Side-chain edits in a minibinder against bacterial DNA polymerase subunit beta

An acidic protein surface interrupted by exposed aromatic and aliphatic side chains poses two chemical problems at once. A partner must complement carboxylates that are already well solvated by water, while also covering the nonpolar patches between them. The site considered here, on a bacterial DNA polymerase subunit beta, was of this kind.

Target sequence: MKATEEKLNIIKSLKALLTSHFGTNIQDVILFGSQLKGTSTKFSDFDVLIVLKDDYDWQYQDMITDVVYDMELNYDILFDKHLVSLNEMKNSLKGEEPIYKNAIKHGLYA

The starting binder had 72 residues, many of them basic, with two helices joined by a loop.

Starting sequence: QRSKREYKRKINRLRRKIYRLIAELYRYLYYRDRKSSKKGRKARISRRQSKIIRYREKYIEYLKAYRKLLRR

The first helix ran from target Phe43 and Leu78 past Tyr69 to Trp58, where the loop also made contact. The second lay along target Asp66, Tyr69 and Leu73. All structures and effects on binding described here were computed, and none was measured. Edits always refer to the binder, and each candidate was made from and compared with the best design so far, called the working design.

1. S3T/D33P/R48L/Y55F was predicted to be severely damaging. The binder adopted a different pose, in which none of the four new residues made a steady contact. Previously, binder Asp33 had rested on target Trp58, Arg48 had formed salt bridges with target Asp62 and Asp66, and Tyr55 had packed on target Tyr69 and Leu73 while hydrogen-bonding to Glu72. The loss could not be assigned to one edit, and the starting design was retained.

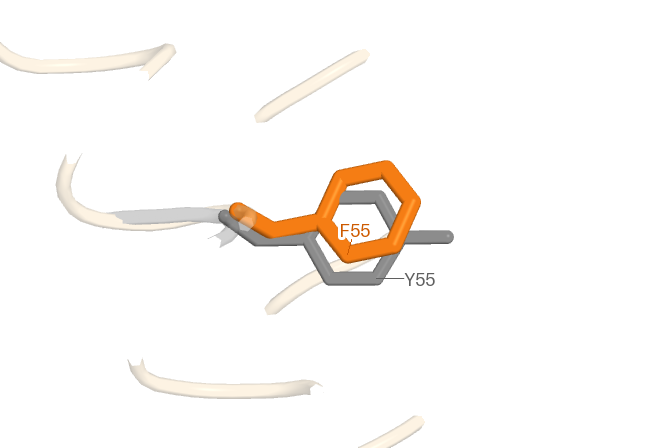
Y55F, with the old binder laid onto the new pose, the old side chain in gray and the new in orange; target residues, blue in the close-ups, are too distant to be drawn here. The close-ups each come from a single predicted structure, whose polar contacts are dashed; the text goes by what most predictions agree on, which may be fewer bonds.

2. R16K/K51Y was predicted to be tolerated, with little change in affinity. Binder position 16 made no steady contact in either form. In the second helix, Tyr51 gave up the lysine's salt bridges to target Asp66 and Asp70, but hydrogen-bonded to Asp70 and the Asp66 backbone and packed against both, along with Tyr69 and Leu73. The gains and losses may have balanced, and neither edit was kept.

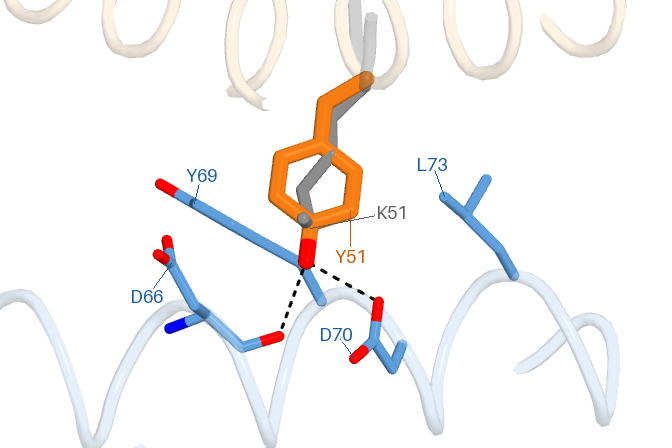
K51Y beside target Asp66, Tyr69, Asp70 and Leu73.

3. Predicted affinity was much lower for Y7W/S36Q/R48Q/Y55W. Binder Tyr7 and Ser36 had only grazed the target, whereas Arg48 and Tyr55 had been well engaged. Glutamine removed a charge facing two target aspartates, and tryptophan required more room beside target Tyr69 and Leu73. Either could have mattered, but no reliable pose emerged to distinguish them.

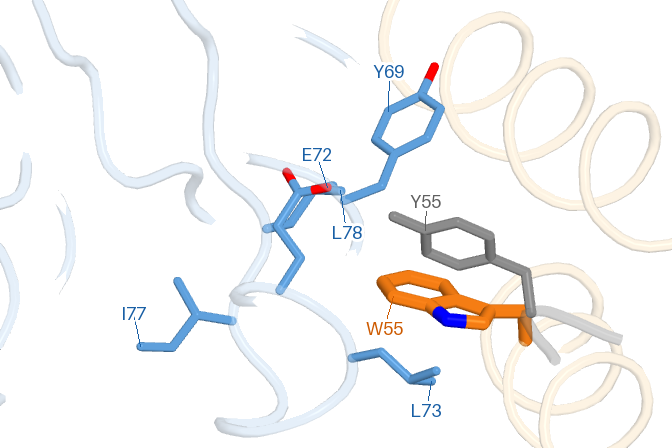
Y55W with target Tyr69, Glu72, Leu73, Ile77 and Leu78.

4. L21V/K51Y was predicted to improve binding. In the first helix, Val21 packed on target Tyr69 as leucine had, while binder Tyr51 repeated its contacts from candidate 2. Since K51Y had been neutral alongside R16K, the benefit may have depended on pairing the ring with a smaller neighbor at target Tyr69, although the contacts did not establish this. This candidate became the working design.

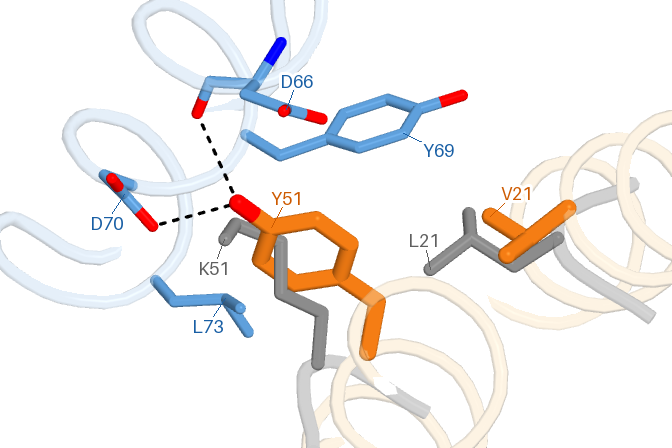
K51Y and L21V around target Asp66, Tyr69, Asp70 and Leu73.

5. R27K/R54F was predicted to impair binding greatly. Binder Lys27 gained a salt bridge to target Asp62, and Phe54 extended the arginine's packing on target Leu73 to Glu72, Asp76 and Leu78. Elsewhere, binder Arg48 lost its bridge to target Asp62, and Tyr51 stopped packing on target Asp66. The new ring may have drawn the second helix away from a better fit.

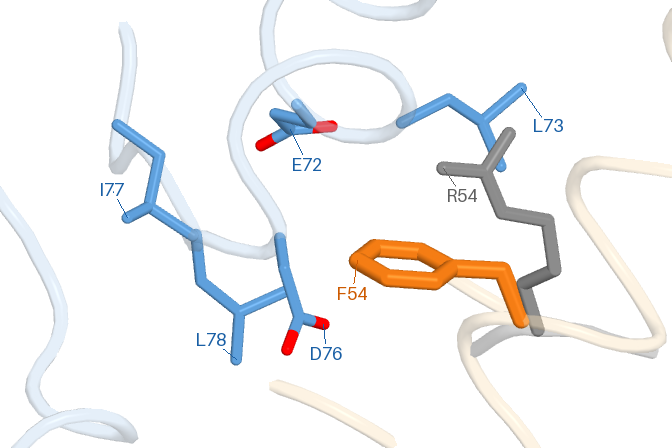
R54F near target Glu72, Leu73, Asp76 and Leu78, with the old binder laid onto the new pose.

6. R20A/E24N/R44Q/R48Q had lower predicted affinity. Binder Asn24 hydrogen-bonded to target Asp62, abandoning the glutamate's contacts with Tyr69. Binder Gln48 offered target Asp66 a single neutral partner in place of salt bridges to Asp62 and Asp66, while positions 20 and 44 remained marginal. Removing three arginines plausibly weakened attraction to this acidic face.

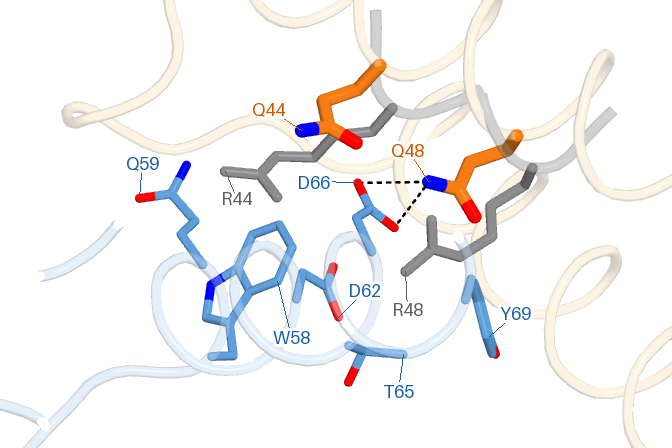
R48Q and R44Q opposite target Trp58, Gln59, Asp62, Asp66 and Tyr69.

7. R2P/S36F/G40E/Y55F was predicted to be advantageous. Binder Pro2 packed on target Phe43 and the loop's Phe36 on target Gln59, both from positions that had lacked steady contacts. Binder Glu40 made none, though replacing glycine may have steadied the second helix. Phe55 lost the hydrogen bond to target Glu72 but packed against Tyr69, Glu72 and Leu73, so the hydroxyl appeared dispensable here and Y55F was unlikely to explain candidate 1 by itself. Binder Arg9 also gained a salt bridge to target Asp45. No edit could be credited separately, and all four entered the working design.

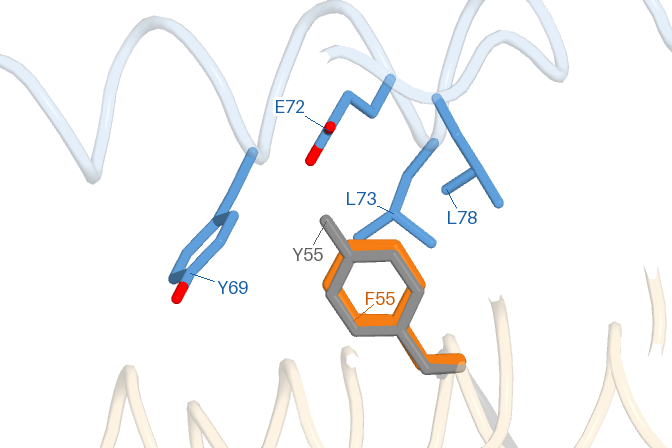
Y55F among target Tyr69, Glu72, Leu73 and Leu78.

8. R47Q/Y62I was predicted to impair binding. Binder Arg47 had bridged to target Asp66 and Asp70, whereas glutamine only brushed Asp66. Binder Ile62 still packed on target Phe43 but lost the tyrosine's packing and hydrogen bond with Asp76. Both edits removed a partner for a carboxylate, a likely source of the decline.

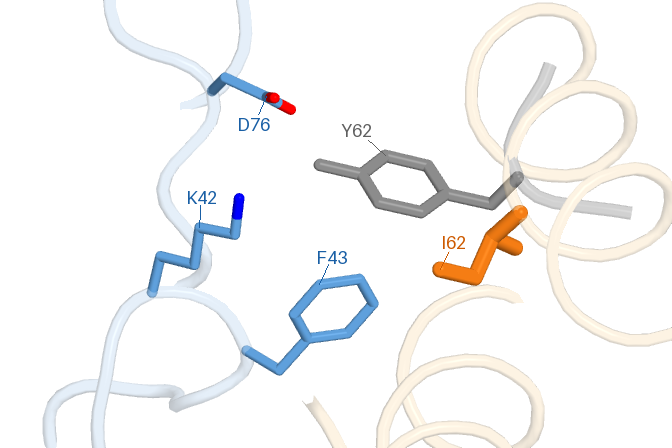
Y62I near target Lys42, Phe43 and Asp76.

9. Predicted affinity was lower with R13M/R20K/R48L/Y62I. Binder Met13 packed on target Phe43, Ser44, Asp45 and Leu78, but could not reproduce the arginine's backbone hydrogen bonds or its salt bridge to Asp45. Binder Leu48 lost the bridge to target Asp66, Ile62 had no steady contact, and Lys20 remained peripheral. Nonpolar packing apparently did not offset the combined losses.

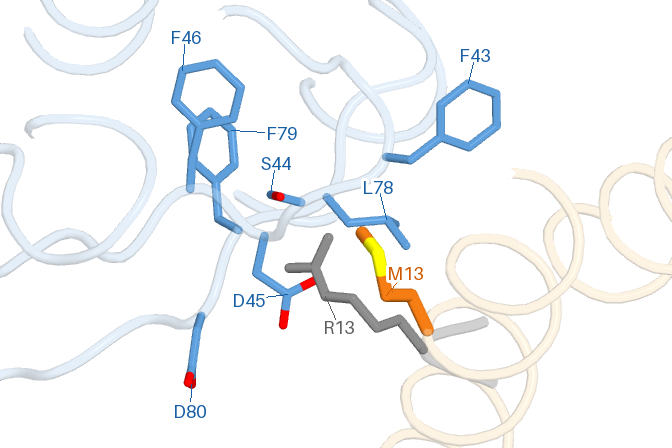
R13M beside target Phe43, Ser44, Asp45, Leu78 and Asp80.

10. K10R/R48D/R54S/F55E was predicted to be highly damaging. No dependable pose was obtained, so only the former contacts offered clues. Binder Lys10 had bridged to target Asp76 and hydrogen-bonded to the Lys42 and Asp76 backbones, while Arg54 and Phe55 had covered target Leu73. The new carboxylates at binder positions 48 and 55 would have faced target Asp66 and Glu72, making repulsion a reasonable explanation.

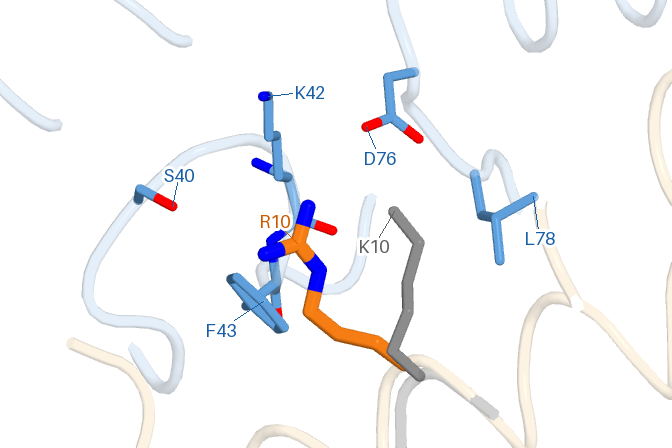
K10R near target Lys42, Phe43, Asp76 and Leu78, with the variant laid onto the earlier pose.

11. For E24F/F36D/R44M/F55L, predicted affinity fell sharply. The model could not place this binder with confidence. In the working design, Glu24 had hydrogen-bonded to target Tyr69, Phe36 had covered target Gln59, and Arg44 had bridged to target Asp66. The edits removed these features and also replaced the Phe55 ring beside target Tyr69 and Leu73, leaving several possible causes.

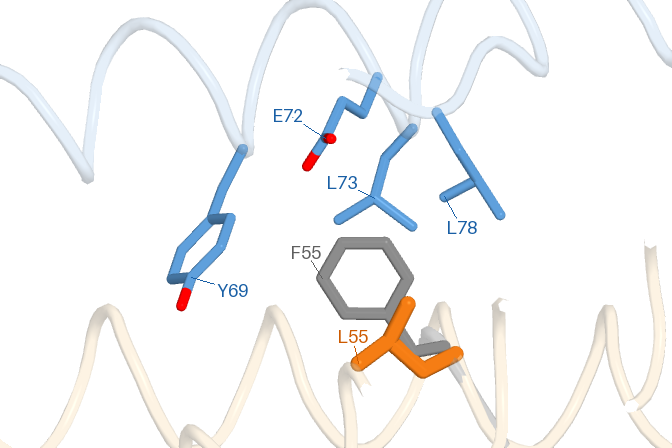
F55L near target Tyr69, Glu72, Leu73 and Leu78, with the variant laid onto the earlier pose.

12. D33P/K58L was predicted to impair binding severely. Again the pose was uncertain. Binder Asp33 had packed against and hydrogen-bonded to target Trp58 and Gln59, and Lys58 had lain against target Asp76. Proline restricts the backbone and has no polar side chain, while leucine removed a positive charge near an acid. Either change might have been responsible.

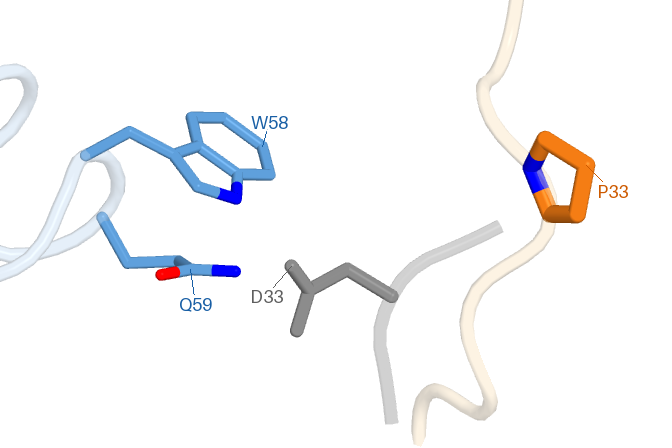
D33P beside target Trp58 and Gln59, with the variant laid onto the earlier pose.

13. V21T/D33P/R44A/R54A had much lower predicted affinity. Binder Pro33 still packed on target Trp58 and Gln59, but without hydrogen bonds. Binder Ala44 lost the arginine's contacts with target Asp62, Met63 and Asp66, Thr21 scarcely reached target Tyr69, and Ala54 kept contact with target Leu73. This third setback involving D33P cast suspicion on the proline, although it had never been tested alone.

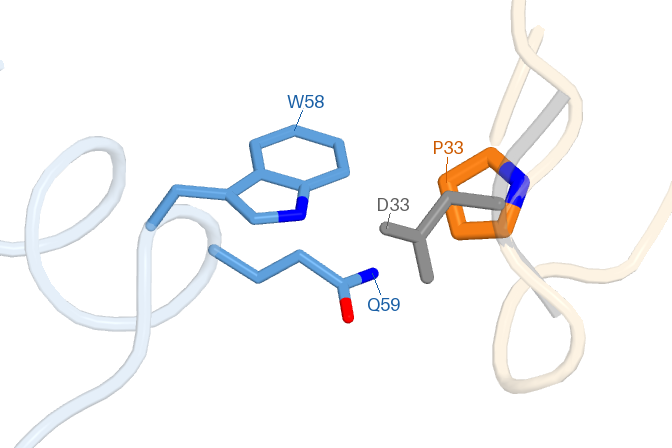
D33P against target Trp58 and Gln59.

14. Y7A/R27L/K35E/F55M was predicted to be strongly damaging. The pose shifted, with binder Ala7 losing contact with target Phe43 and Leu27 with target Trp58. Reversing the charge at binder position 35 removed a salt bridge to target Asp57, although the glutamate packed on Trp58. Binder Met55 only grazed target Leu73 and Leu78, suggesting that a flexible chain was a poor substitute for the ring.

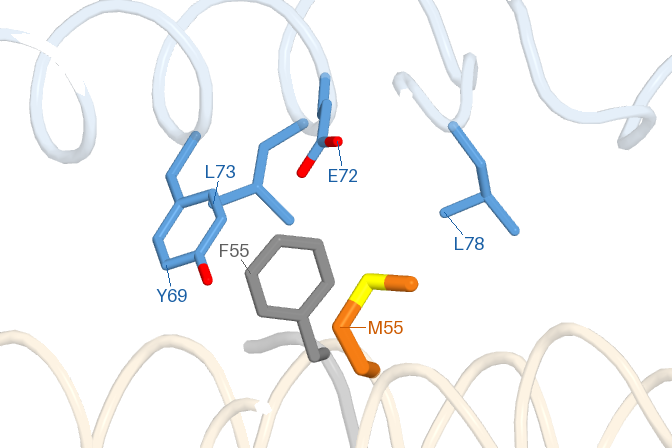
F55M with target Tyr69, Glu72, Leu73 and Leu78.

15. R13A/Y28F was predicted to be tolerated. Binder Ala13 gave up backbone hydrogen bonds and the salt bridge to target Asp45, but binder Arg16 took over that bridge, perhaps compensating. Binder Phe28 still packed on target Asp62, though it lost the hydrogen bond to it and the contact with Trp58. The result suggested that R13M was not the sole cause of the decline in candidate 9. With no clear gain, the working design stood.

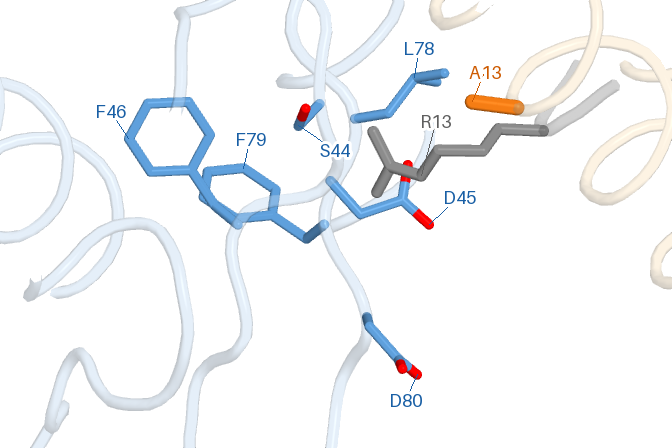
R13A near target Ser44, Asp45, Leu78 and Asp80.

16. Predicted affinity was far lower for L14K/K17A/V21I/R48K. Binder Lys14 exchanged nonpolar packing on target Leu78 for a salt bridge to Asp76. Binder Ala17 lost the lysine's packing on target Tyr69, bridge to Glu72 and hydrogen bond to the Phe79 backbone. Because Ile21 still packed on target Tyr69 and Lys48 bridged to target Asp62 and Asp66, positions 14 and 17 were the likelier sources of harm.

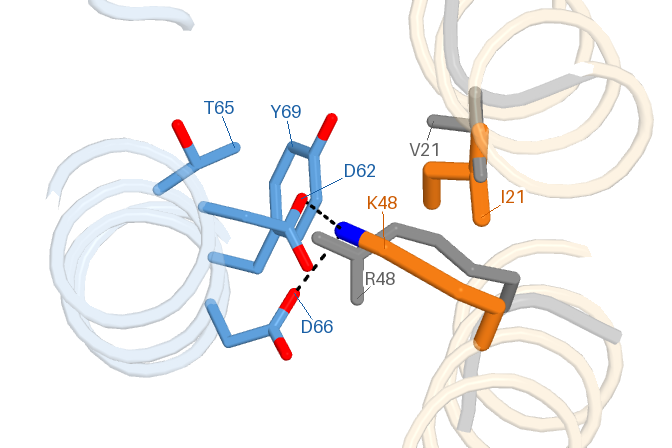
R48K and V21I near target Asp62, Thr65, Asp66 and Tyr69.

17. Y28F/R34P left predicted affinity essentially unchanged. Binder position 34, in the loop, made no steady contact before or after. Binder Phe28 again kept only its packing on target Asp62, supporting the inference that the tyrosine hydroxyl contributed little overall. Neither edit was carried forward.

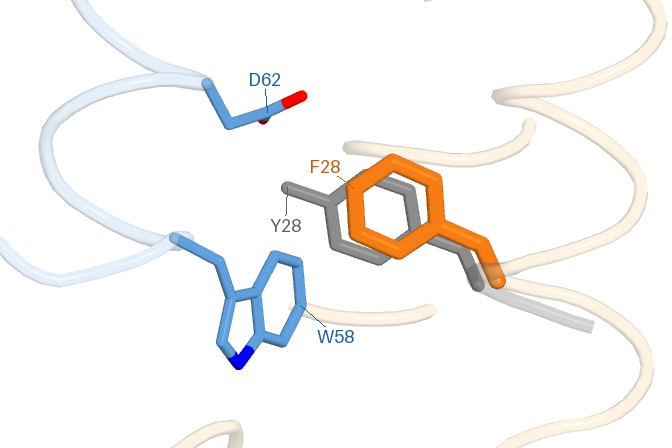
Y28F beside target Trp58 and Asp62.

Candidate 7 was the best design overall, carrying R2P/L21V/S36F/G40E/K51Y/Y55F relative to the start. Its predicted binding was much stronger than that of the starting design, and its interface was modelled with confidence.

Final sequence: QPSKREYKRKINRLRRKIYRVIAELYRYLYYRDRKFSKKERKARISRRQSYIIRFREKYIEYLKAYRKLLRR

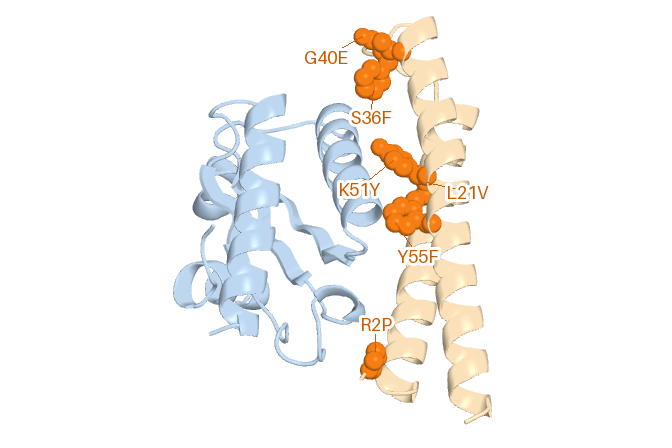
The whole final complex, with the target in pale blue, the binder in pale orange and the side chains that differ from the start as orange spheres.

The predictions favored a compact nonpolar center surrounded by positive charge, although grouped edits left individual contributions uncertain. At the center, binder Val21, Tyr51 and Phe55 covered target Tyr69, the two rings also covered Leu73, and binder Leu14 covered target Leu78. Around them, long basic side chains suited the target's acids: binder Lys10 at Asp76, Lys17 at Glu72, and Arg44, Arg47 and Arg48 at Asp66. At one end, binder Pro2, Tyr7 and Tyr62 packed on target Phe43, with the Tyr62 hydroxyl reaching Asp76. At the other, the loop offered polar Asp33 and aromatic Phe36 to the region of target Trp58 and Gln59.

Binder Arg13 and the Tyr28 hydroxyl appeared dispensable despite their contacts. The predictions disfavored candidates that stripped positive charge from the second helix, placed acids opposite target acids, or carried proline at position 33, phenylalanine at 54 or a nonaromatic residue at 55.